# Mutations in a minibinder against an archaeal DUF504 domain-containing protein

The target is a DUF504 domain-containing protein from Archaea.

Target sequence: MAELKGKSVRSVINRVLWDHSMSPEDFKAVYADRFEGSCKEFSLADVERIEGSFIILKSGTLIPLHRIRKIYDAKTGETMISR

Starting binder sequence: MSREEIAELAASRIIDAKLEYWRRELGYSEEEVERRRRSYEGRRESIRRQARAARSYEEVVAVLRRFREEAGEAGSLSSLGPVFDELEELAARQ

Structure prediction before any mutation:
Amino acid sequence: MAELKGKSVRSVINRVLWDHSMSPEDFKAVYADRFEGSCKEFSLADVERIEGSFIILKSGTLIPLHRIRKIYDAKTGETMISR
Amino acid sequence: MSREEIAELAASRIIDAKLEYWRRELGYSEEEVERRRRSYEGRRESIRRQARAARSYEEVVAVLRRFREEAGEAGSLSSLGPVFDELEELAARQ
Repeated sequence: MAELKGKSVRSVINRVLWDHSMSPEDFKAVYADRFEGSCKEFSLADVERIEGSFIILKSGTLIPLHRIRKIYDAKTGETMISR
Repeated sequence: MSREEIAELAASRIIDAKLEYWRRELGYSEEEVERRRRSYEGRRESIRRQARAARSYEEVVAVLRRFREEAGEAGSLSSLGPVFDELEELAARQ
């Protein structure tokens, strides 16, 4: 069994992107939108990469890691991280 | 081998290793493996794009090492480590 890494948003996203047992299309992230007053959601299949403290989506959207509130498996309902 | 060809190989070999692991080790059906292959086309393209952005073979090696670090952080090196070994050596010998 692979050794568990400390749970951070970065490590959870990288696990979903690289772990051979996971498919990014099954996972969603919820982030706070400071200007809309509500949360928004994106699929981890839309993630291009993480650079520094930002998630870069394939659309070009930059989302700061610190705004992520939840990452969950939409197929099973399992929460990977919530804060 | 050209940088472009190495980028194609990286995208192919990394994703194929994930798919083979699912089929062989997790017992996924051919239908389920094919569904995941399709869902990984965006990831394959992302890997290809990042590797093709390198402007020298030295930079290709650096990109591949970054991918290895990310995969290691995710705990995936048991299946992907040999693939990274092969790709990095290939790029470094150009």

All structures and outcomes described here are computed predictions, and none has been measured experimentally.

## Round 1: Ala74Tyr and Phe84Glu

With Ala74Tyr in helix 3 and Phe84Glu in helix 4, the binder is predicted to bind more weakly than the starting design. Neither sequence can be placed reliably on the target, so contacts cannot explain the difference. The starting design remains the current lead.

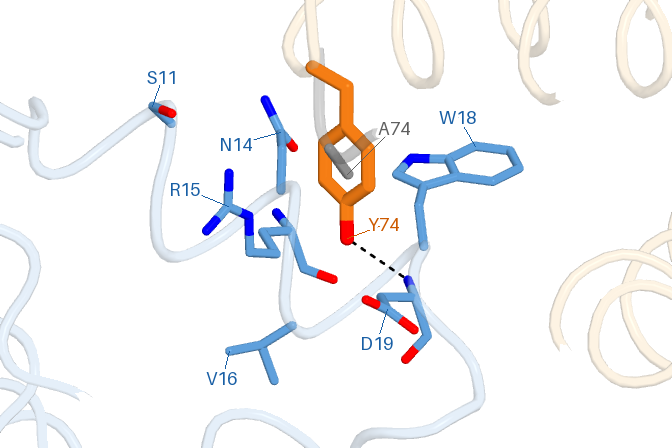
Binder mutation Ala74Tyr is shown with target Asn14, Arg15 and Trp18, with the old side chain in gray, the new one in orange and target residues in blue. Each close-up shows one of several predicted models, with close polar atoms joined by dashes; some don't hold up in repeat predictions, and the text doesn't count them.

## Round 2: Lys18Met and Arg35Ser

Lys18Met in helix 1 and Arg35Ser in helix 2 are together favored by the calculation. The binder now adopts a defined position, with Met18 against target Trp18 and His20, while Ser35 makes no lasting contact. Uncharged methionine plausibly suits these rings better than lysine, although its effect is not isolated. Both mutations are carried forward.

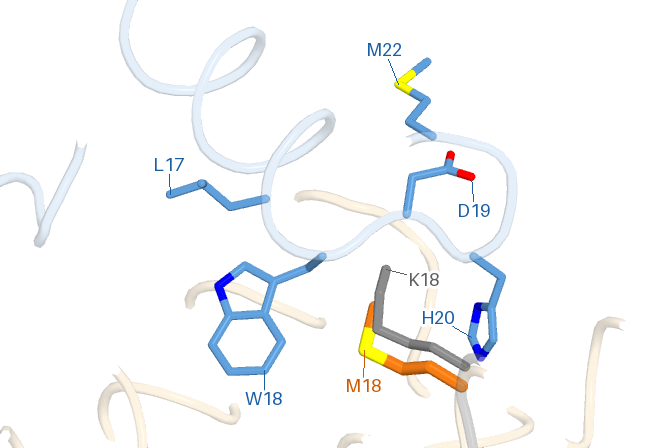
Binder mutation Lys18Met is shown with target Leu17, Trp18 and His20.

## Round 3: Arg38Lys, Arg43Ile and Ser46Asp

Arg38Lys, Arg43Ile and Ser46Asp, all in helix 2, make the modelled interaction much weaker. In the current lead, Arg43 rests against target Leu17 and Trp18, Ser46 hydrogen-bonds to the backbone and side chain of target Glu48, and Arg38 has no consistent target partner. The variant has no reliable placement and is dropped. Aspartate may repel Glu48, and isoleucine may lack arginine's reach.

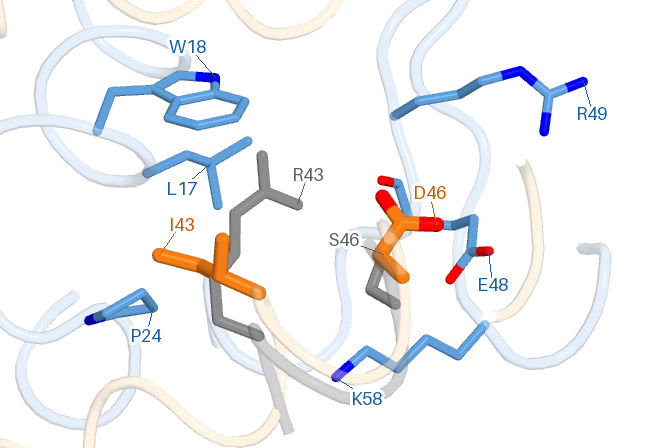
Binder mutations Arg43Ile and Ser46Asp appear with target Leu17, Trp18 and Glu48.

## Round 4: Arg49Gln, Ala71Trp and Ala74Leu

The calculation strongly disfavors the combination of Arg49Gln, Ala71Trp and Ala74Leu. In the current lead, which is retained, binder Arg49 forms a salt bridge with target Glu48. Both alanines lie against target Trp18, and Ala74 also meets target Arg15. The variant's position is uncertain, perhaps because glutamine removes the charge pairing while larger side chains crowd the tryptophan.

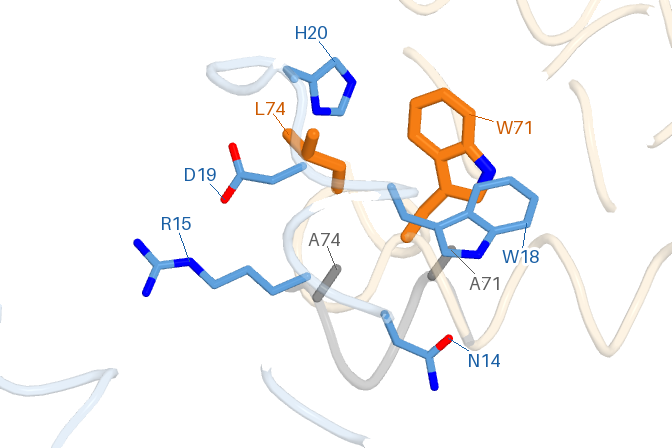
Binder mutations Ala74Leu and Ala71Trp are drawn with target Arg15 and Trp18.

## Round 5: Met18Lys, Phe67Tyr and Glu70Ala

A variant carrying Met18Lys, Phe67Tyr and Glu70Ala is predicted to bind far more weakly. All three original residues touch target Trp18. Met18 also reaches target His20, while Glu70 hydrogen-bonds to Trp18 and lies against target Asn14. The restored charge, the added hydroxyl or the missing carboxylate could each unsettle this site. The variant lacks a dependable binding geometry and is not kept.

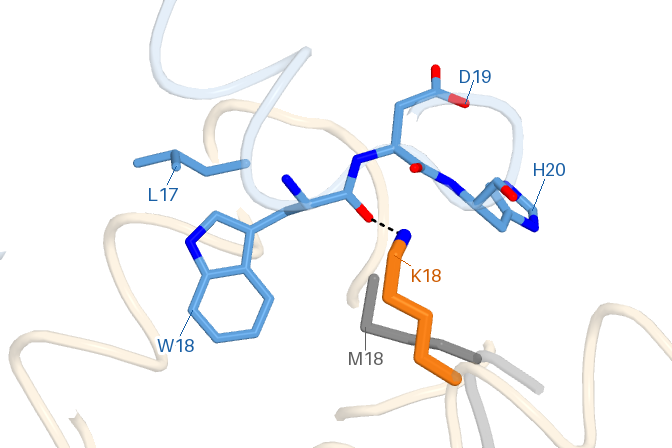
Binder mutation Met18Lys is shown with target Trp18 and His20.

## Round 6: Arg36Glu and Ala74Leu

Pairing Arg36Glu with Ala74Leu greatly weakens the modelled interaction. Binder Arg36 forms a salt bridge with target Asp26 in the current lead, so glutamate could turn attraction into repulsion. Leucine may again be too large where Ala74 meets target Arg15 and Trp18. The variant yields no trustworthy complex in which to check either idea, and the lead stands.

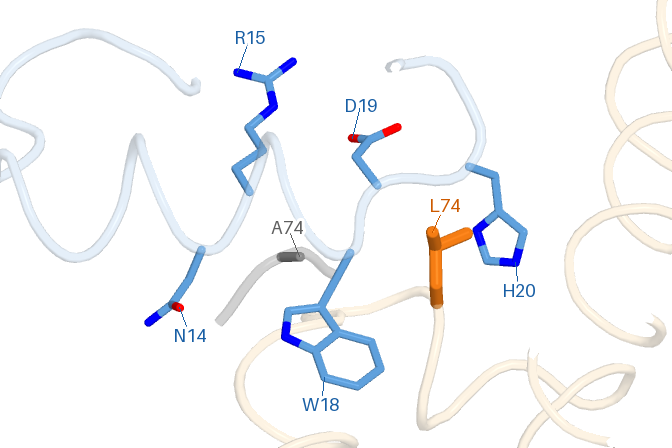
Binder mutation Ala74Leu appears with target Asn14, Arg15 and Trp18.

## Round 7: Arg43Glu and Ala74Pro

Arg43Glu with Ala74Pro is heavily disfavored by the calculation. The contacts of Arg43 with target Leu17 and Trp18, and of Ala74 with target Arg15 and Trp18, give way to an ill-defined complex. Glutamate is shorter than arginine and opposite in charge, while proline lacks a backbone NH and may distort helix 3. Neither mutation is adopted.

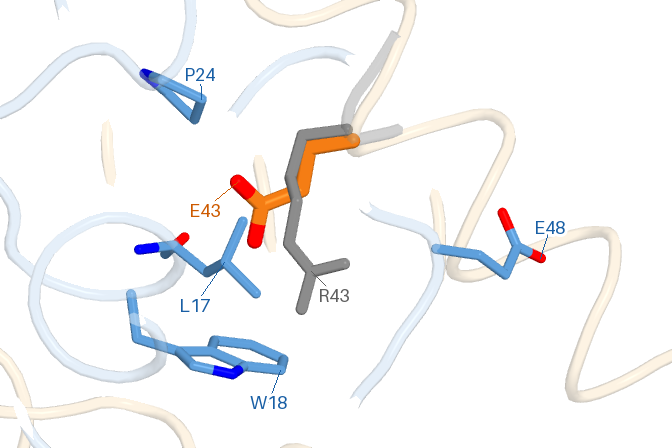
Binder mutation Arg43Glu is drawn with target Leu17, Trp18, Pro24 and Glu48.

## Round 8: Glu70Asp

Glu70Asp alone makes the modelled interaction weaker. Binder Glu70 lies along target Asn14 and Trp18 and hydrogen-bonds to the latter, whereas the aspartate variant cannot be positioned with confidence. Aspartate keeps the charge but is one methylene shorter, which suggests that the carboxylate needs glutamate's length to reach the indole NH. The current lead keeps Glu70.

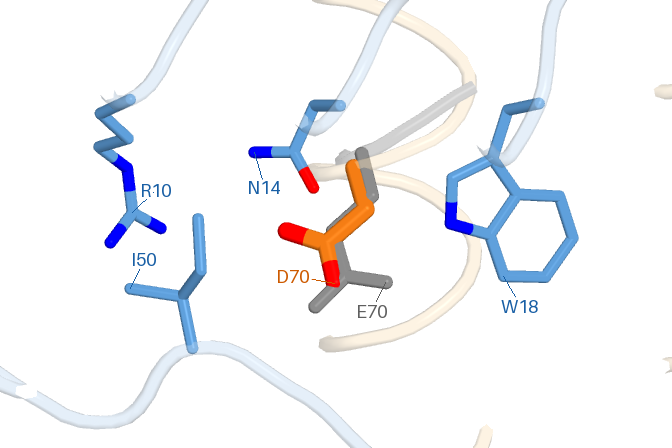
Binder mutation Glu70Asp is shown with target Asn14 and Trp18.

## Round 9: Ile47Thr and Phe84Val

With Ile47Thr and Phe84Val, predicted binding is much weaker. Both original side chains make nonpolar contact with target Trp18, and the variant has no settled orientation. Both replacements are smaller, and threonine is also polar, so the ring may be less well covered. Their separate effects are unknown, and both are discarded.

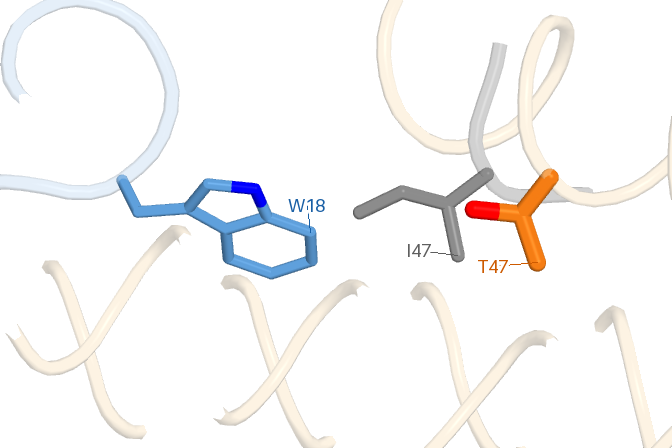
Binder mutation Ile47Thr appears with target Trp18.

## Round 10: Trp22Ala and Ser76Thr

The binder with Trp22Ala in helix 1 and Ser76Thr in helix 4 is predicted to bind more tightly. Trp22 touches target His20 and Ser21 and hydrogen-bonds to the His20 backbone, and alanine gives up these contacts. Thr76 rests against His20, replacing a hydrogen bond from Ser76 to the backbone of target Trp18.

Elsewhere, binder Leu26 gains contact with His20 as binder Leu80 loses its hold on it, and binder Arg36 gains hydrogen bonds to the backbone of target His20 and Met22. Removing the bulky tryptophan may let the binder settle differently around this loop, though neither mutation is tested alone. The pair enters the current lead.

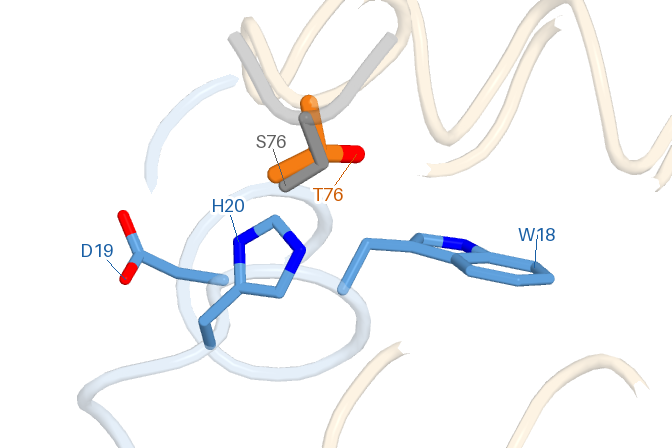
Binder mutation Ser76Thr is drawn with target Trp18, Asp19 and His20.

## Round 11: Arg36Ile and Arg49Tyr

Introducing Arg36Ile and Arg49Tyr sharply weakens the modelled interaction. In the current lead, Arg36 hydrogen-bonds to target Ser23 and the backbone of target His20 and Met22, which an isoleucine side chain cannot do. Binder Arg49 pairs with target Glu48 but also sits near the like-charged target Lys58. Any relief of that repulsion seems outweighed by lost polar contacts, although the variant's geometry is unresolved. Both arginines stay.

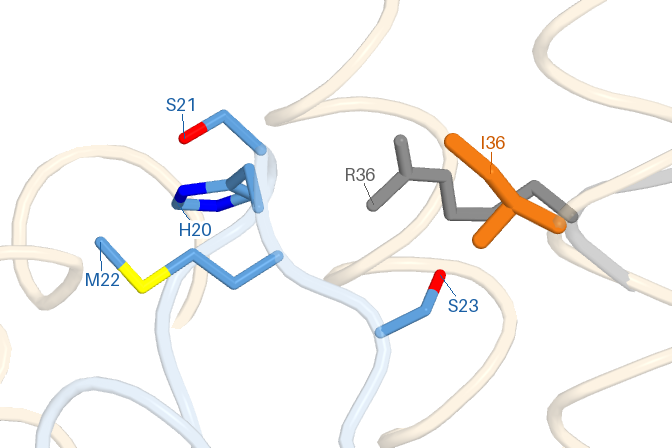
Binder mutation Arg36Ile is shown with target His20, Ser21, Met22 and Ser23.

## Round 12: Tyr40Leu

Tyr40Leu, in helix 2, is strongly favored by the calculation. Tyr40 hydrogen-bonds to the backbone of target Asp19, His20 and Met22 and leans on target Pro24, yet leucine makes no persistent contact with the target.

Its neighbors take over some of these partners: binder Arg36 gains a hydrogen bond to the Asp19 backbone, and binder Arg43 gains Pro24 while leaving target Trp18. Binder Met18 also loses contact with His20. A reasonable inference is that tyrosine occupies space the arginines use more effectively, and leucine's preference for helices may also help. This variant becomes the current lead.

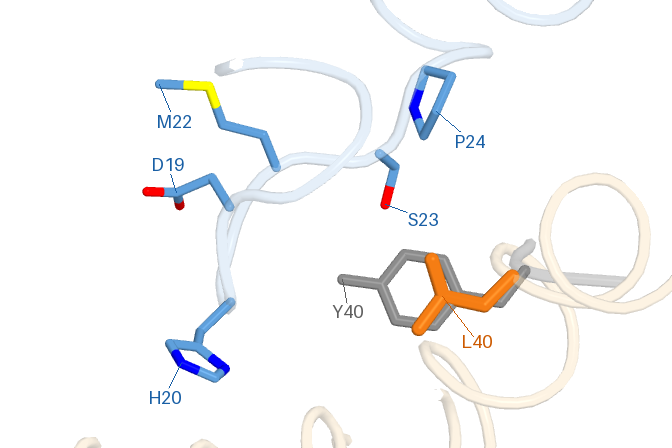
Binder mutation Tyr40Leu appears with target Asp19, His20, Met22 and Pro24.

## Round 13: Val33Ile, Val60Leu and Phe84Ile

With Val33Ile, Val60Leu and Phe84Ile, the modelled interaction gets stronger. Binder positions 33 and 60 have no stable target contact before or after. Ile84 lacks the contact that Phe84 makes with target Trp18, and binder Ala71 also loses touch with that residue. The contacts do not explain the gain, which might come from packing within the binder. All three mutations are carried forward.

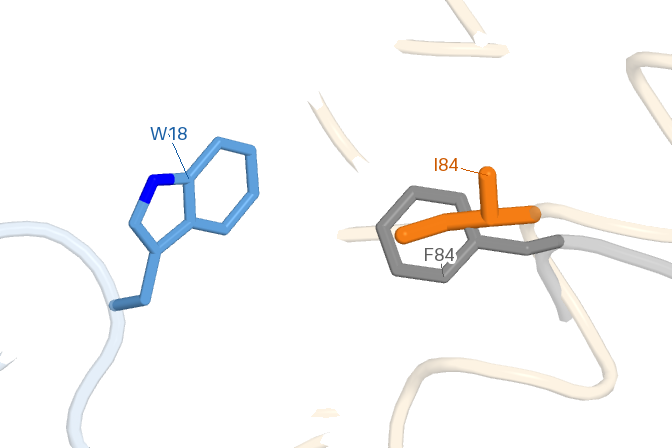
Binder mutation Phe84Ile is drawn with target Trp18.

## Round 14: Glu70Lys

The Glu70Lys variant is predicted to bind far more weakly than the current lead. Glu70 still touches target Asn14 and hydrogen-bonds to target Trp18, while the lysine variant finds no clear binding position. Lysine cannot accept that hydrogen bond, and its positive charge may be unwelcome near target Arg49. The mutation is rejected.

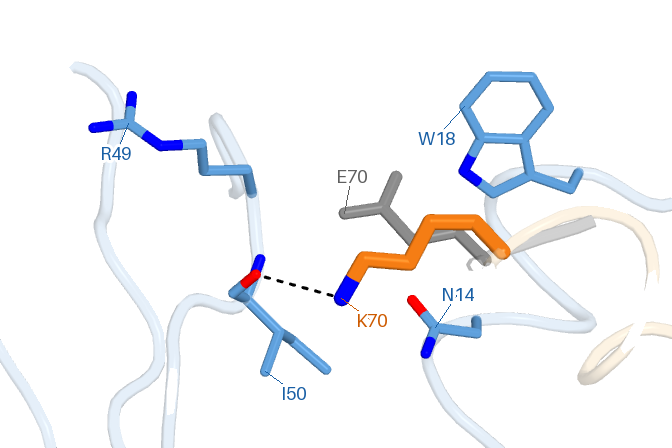
Binder mutation Glu70Lys is shown with target Asn14, Trp18 and Arg49.

## Round 15: Arg43Met, Glu70Leu and Leu80Lys

Arg43Met, Glu70Leu and Leu80Lys are together strongly disfavored by the calculation. In the current lead, Arg43 lies against target Leu17 and Pro24 and hydrogen-bonds to the Leu17 backbone, Glu70 bonds to target Trp18, and Leu80 only grazes target Trp18 and His20. The variant cannot be placed reliably and is set aside. Methionine and leucine side chains cannot supply those hydrogen bonds, a likely cause, though Lys80 may contribute.

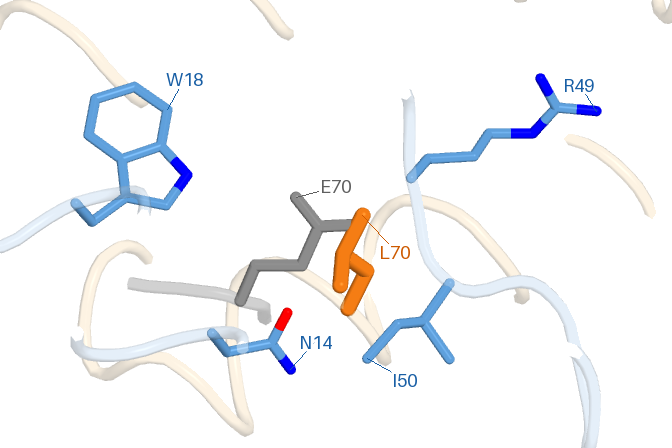
Binder mutation Glu70Leu appears with target Asn14 and Trp18.

## Round 16: Arg43Phe, Arg66Gly and Glu73Val

Combining Arg43Phe, Arg66Gly and Glu73Val leaves the modelled interaction much weaker and the binder's position uncertain. Phenylalanine cannot reproduce the hydrogen bond from Arg43 to target Leu17. Glu73 touches target Arg10 and hydrogen-bonds to target Asn14, a role that valine is ill suited to fill. Glycine removes a like charge near target Arg49 but may loosen helix 3. The current lead is unchanged.

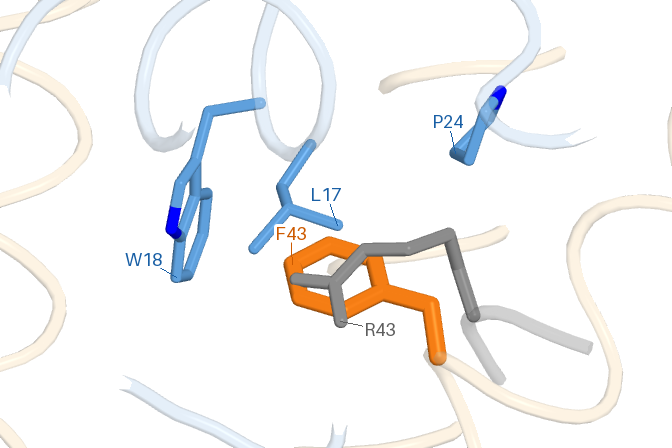
Binder mutation Arg43Phe is drawn with target Leu17, Trp18 and Pro24.

## The final design

The best design overall comes from round 13 and is predicted to bind far more tightly than the start, with a confidently modelled interface. It carries Lys18Met, Trp22Ala, Val33Ile, Arg35Ser, Tyr40Leu, Val60Leu, Ser76Thr and Phe84Ile.

Final binder sequence: MSREEIAELAASRIIDAMLEYARRELGYSEEEIESRRRSLEGRRESIRRQARAARSYEELVAVLRRFREEAGEAGTLSSLGPVIDELEELAARQ

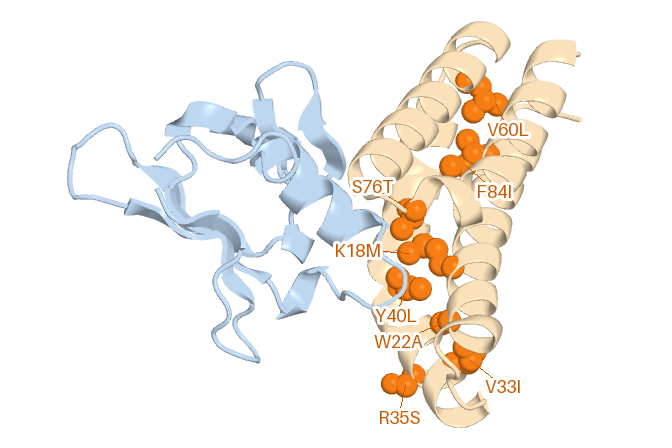
The whole final complex is shown with the target in pale blue, the binder in pale orange and the side chains that differ from the start as orange spheres.

## What the predictions favor against this target

The predictions favor a nonpolar enclosure for target Trp18, formed by binder Met18, Ile47, Phe67 and a small Ala74, together with a hydrogen bond from Glu70. The case for glutamate is the most direct, since either shortening it or reversing its charge is enough to weaken predicted binding.

Along the target stretch from Leu17 to Pro24, the calculation favors long hydrogen-bond donors that reach the backbone, namely binder Arg36 and Arg43, with leucine preferred to tyrosine between them at position 40. Binder Tyr21, Thr76 and Ser79 meet target His20. Polar residues complete the interface, with binder Ser46, Arg49 and Gln50 engaging target Glu48, and binder Glu73 engaging target Arg10 and Asn14.

Disfavored designs include those with bulk or proline at binder position 74, an acid facing target Glu48, or replacements for binder Arg36, Arg43 or Arg49, although these changes are seen only in combination with others. Not every contact needs preserving: favored variants give up those of binder Trp22, Tyr40 and Phe84 while keeping Glu70 and the arginines that hold the target backbone.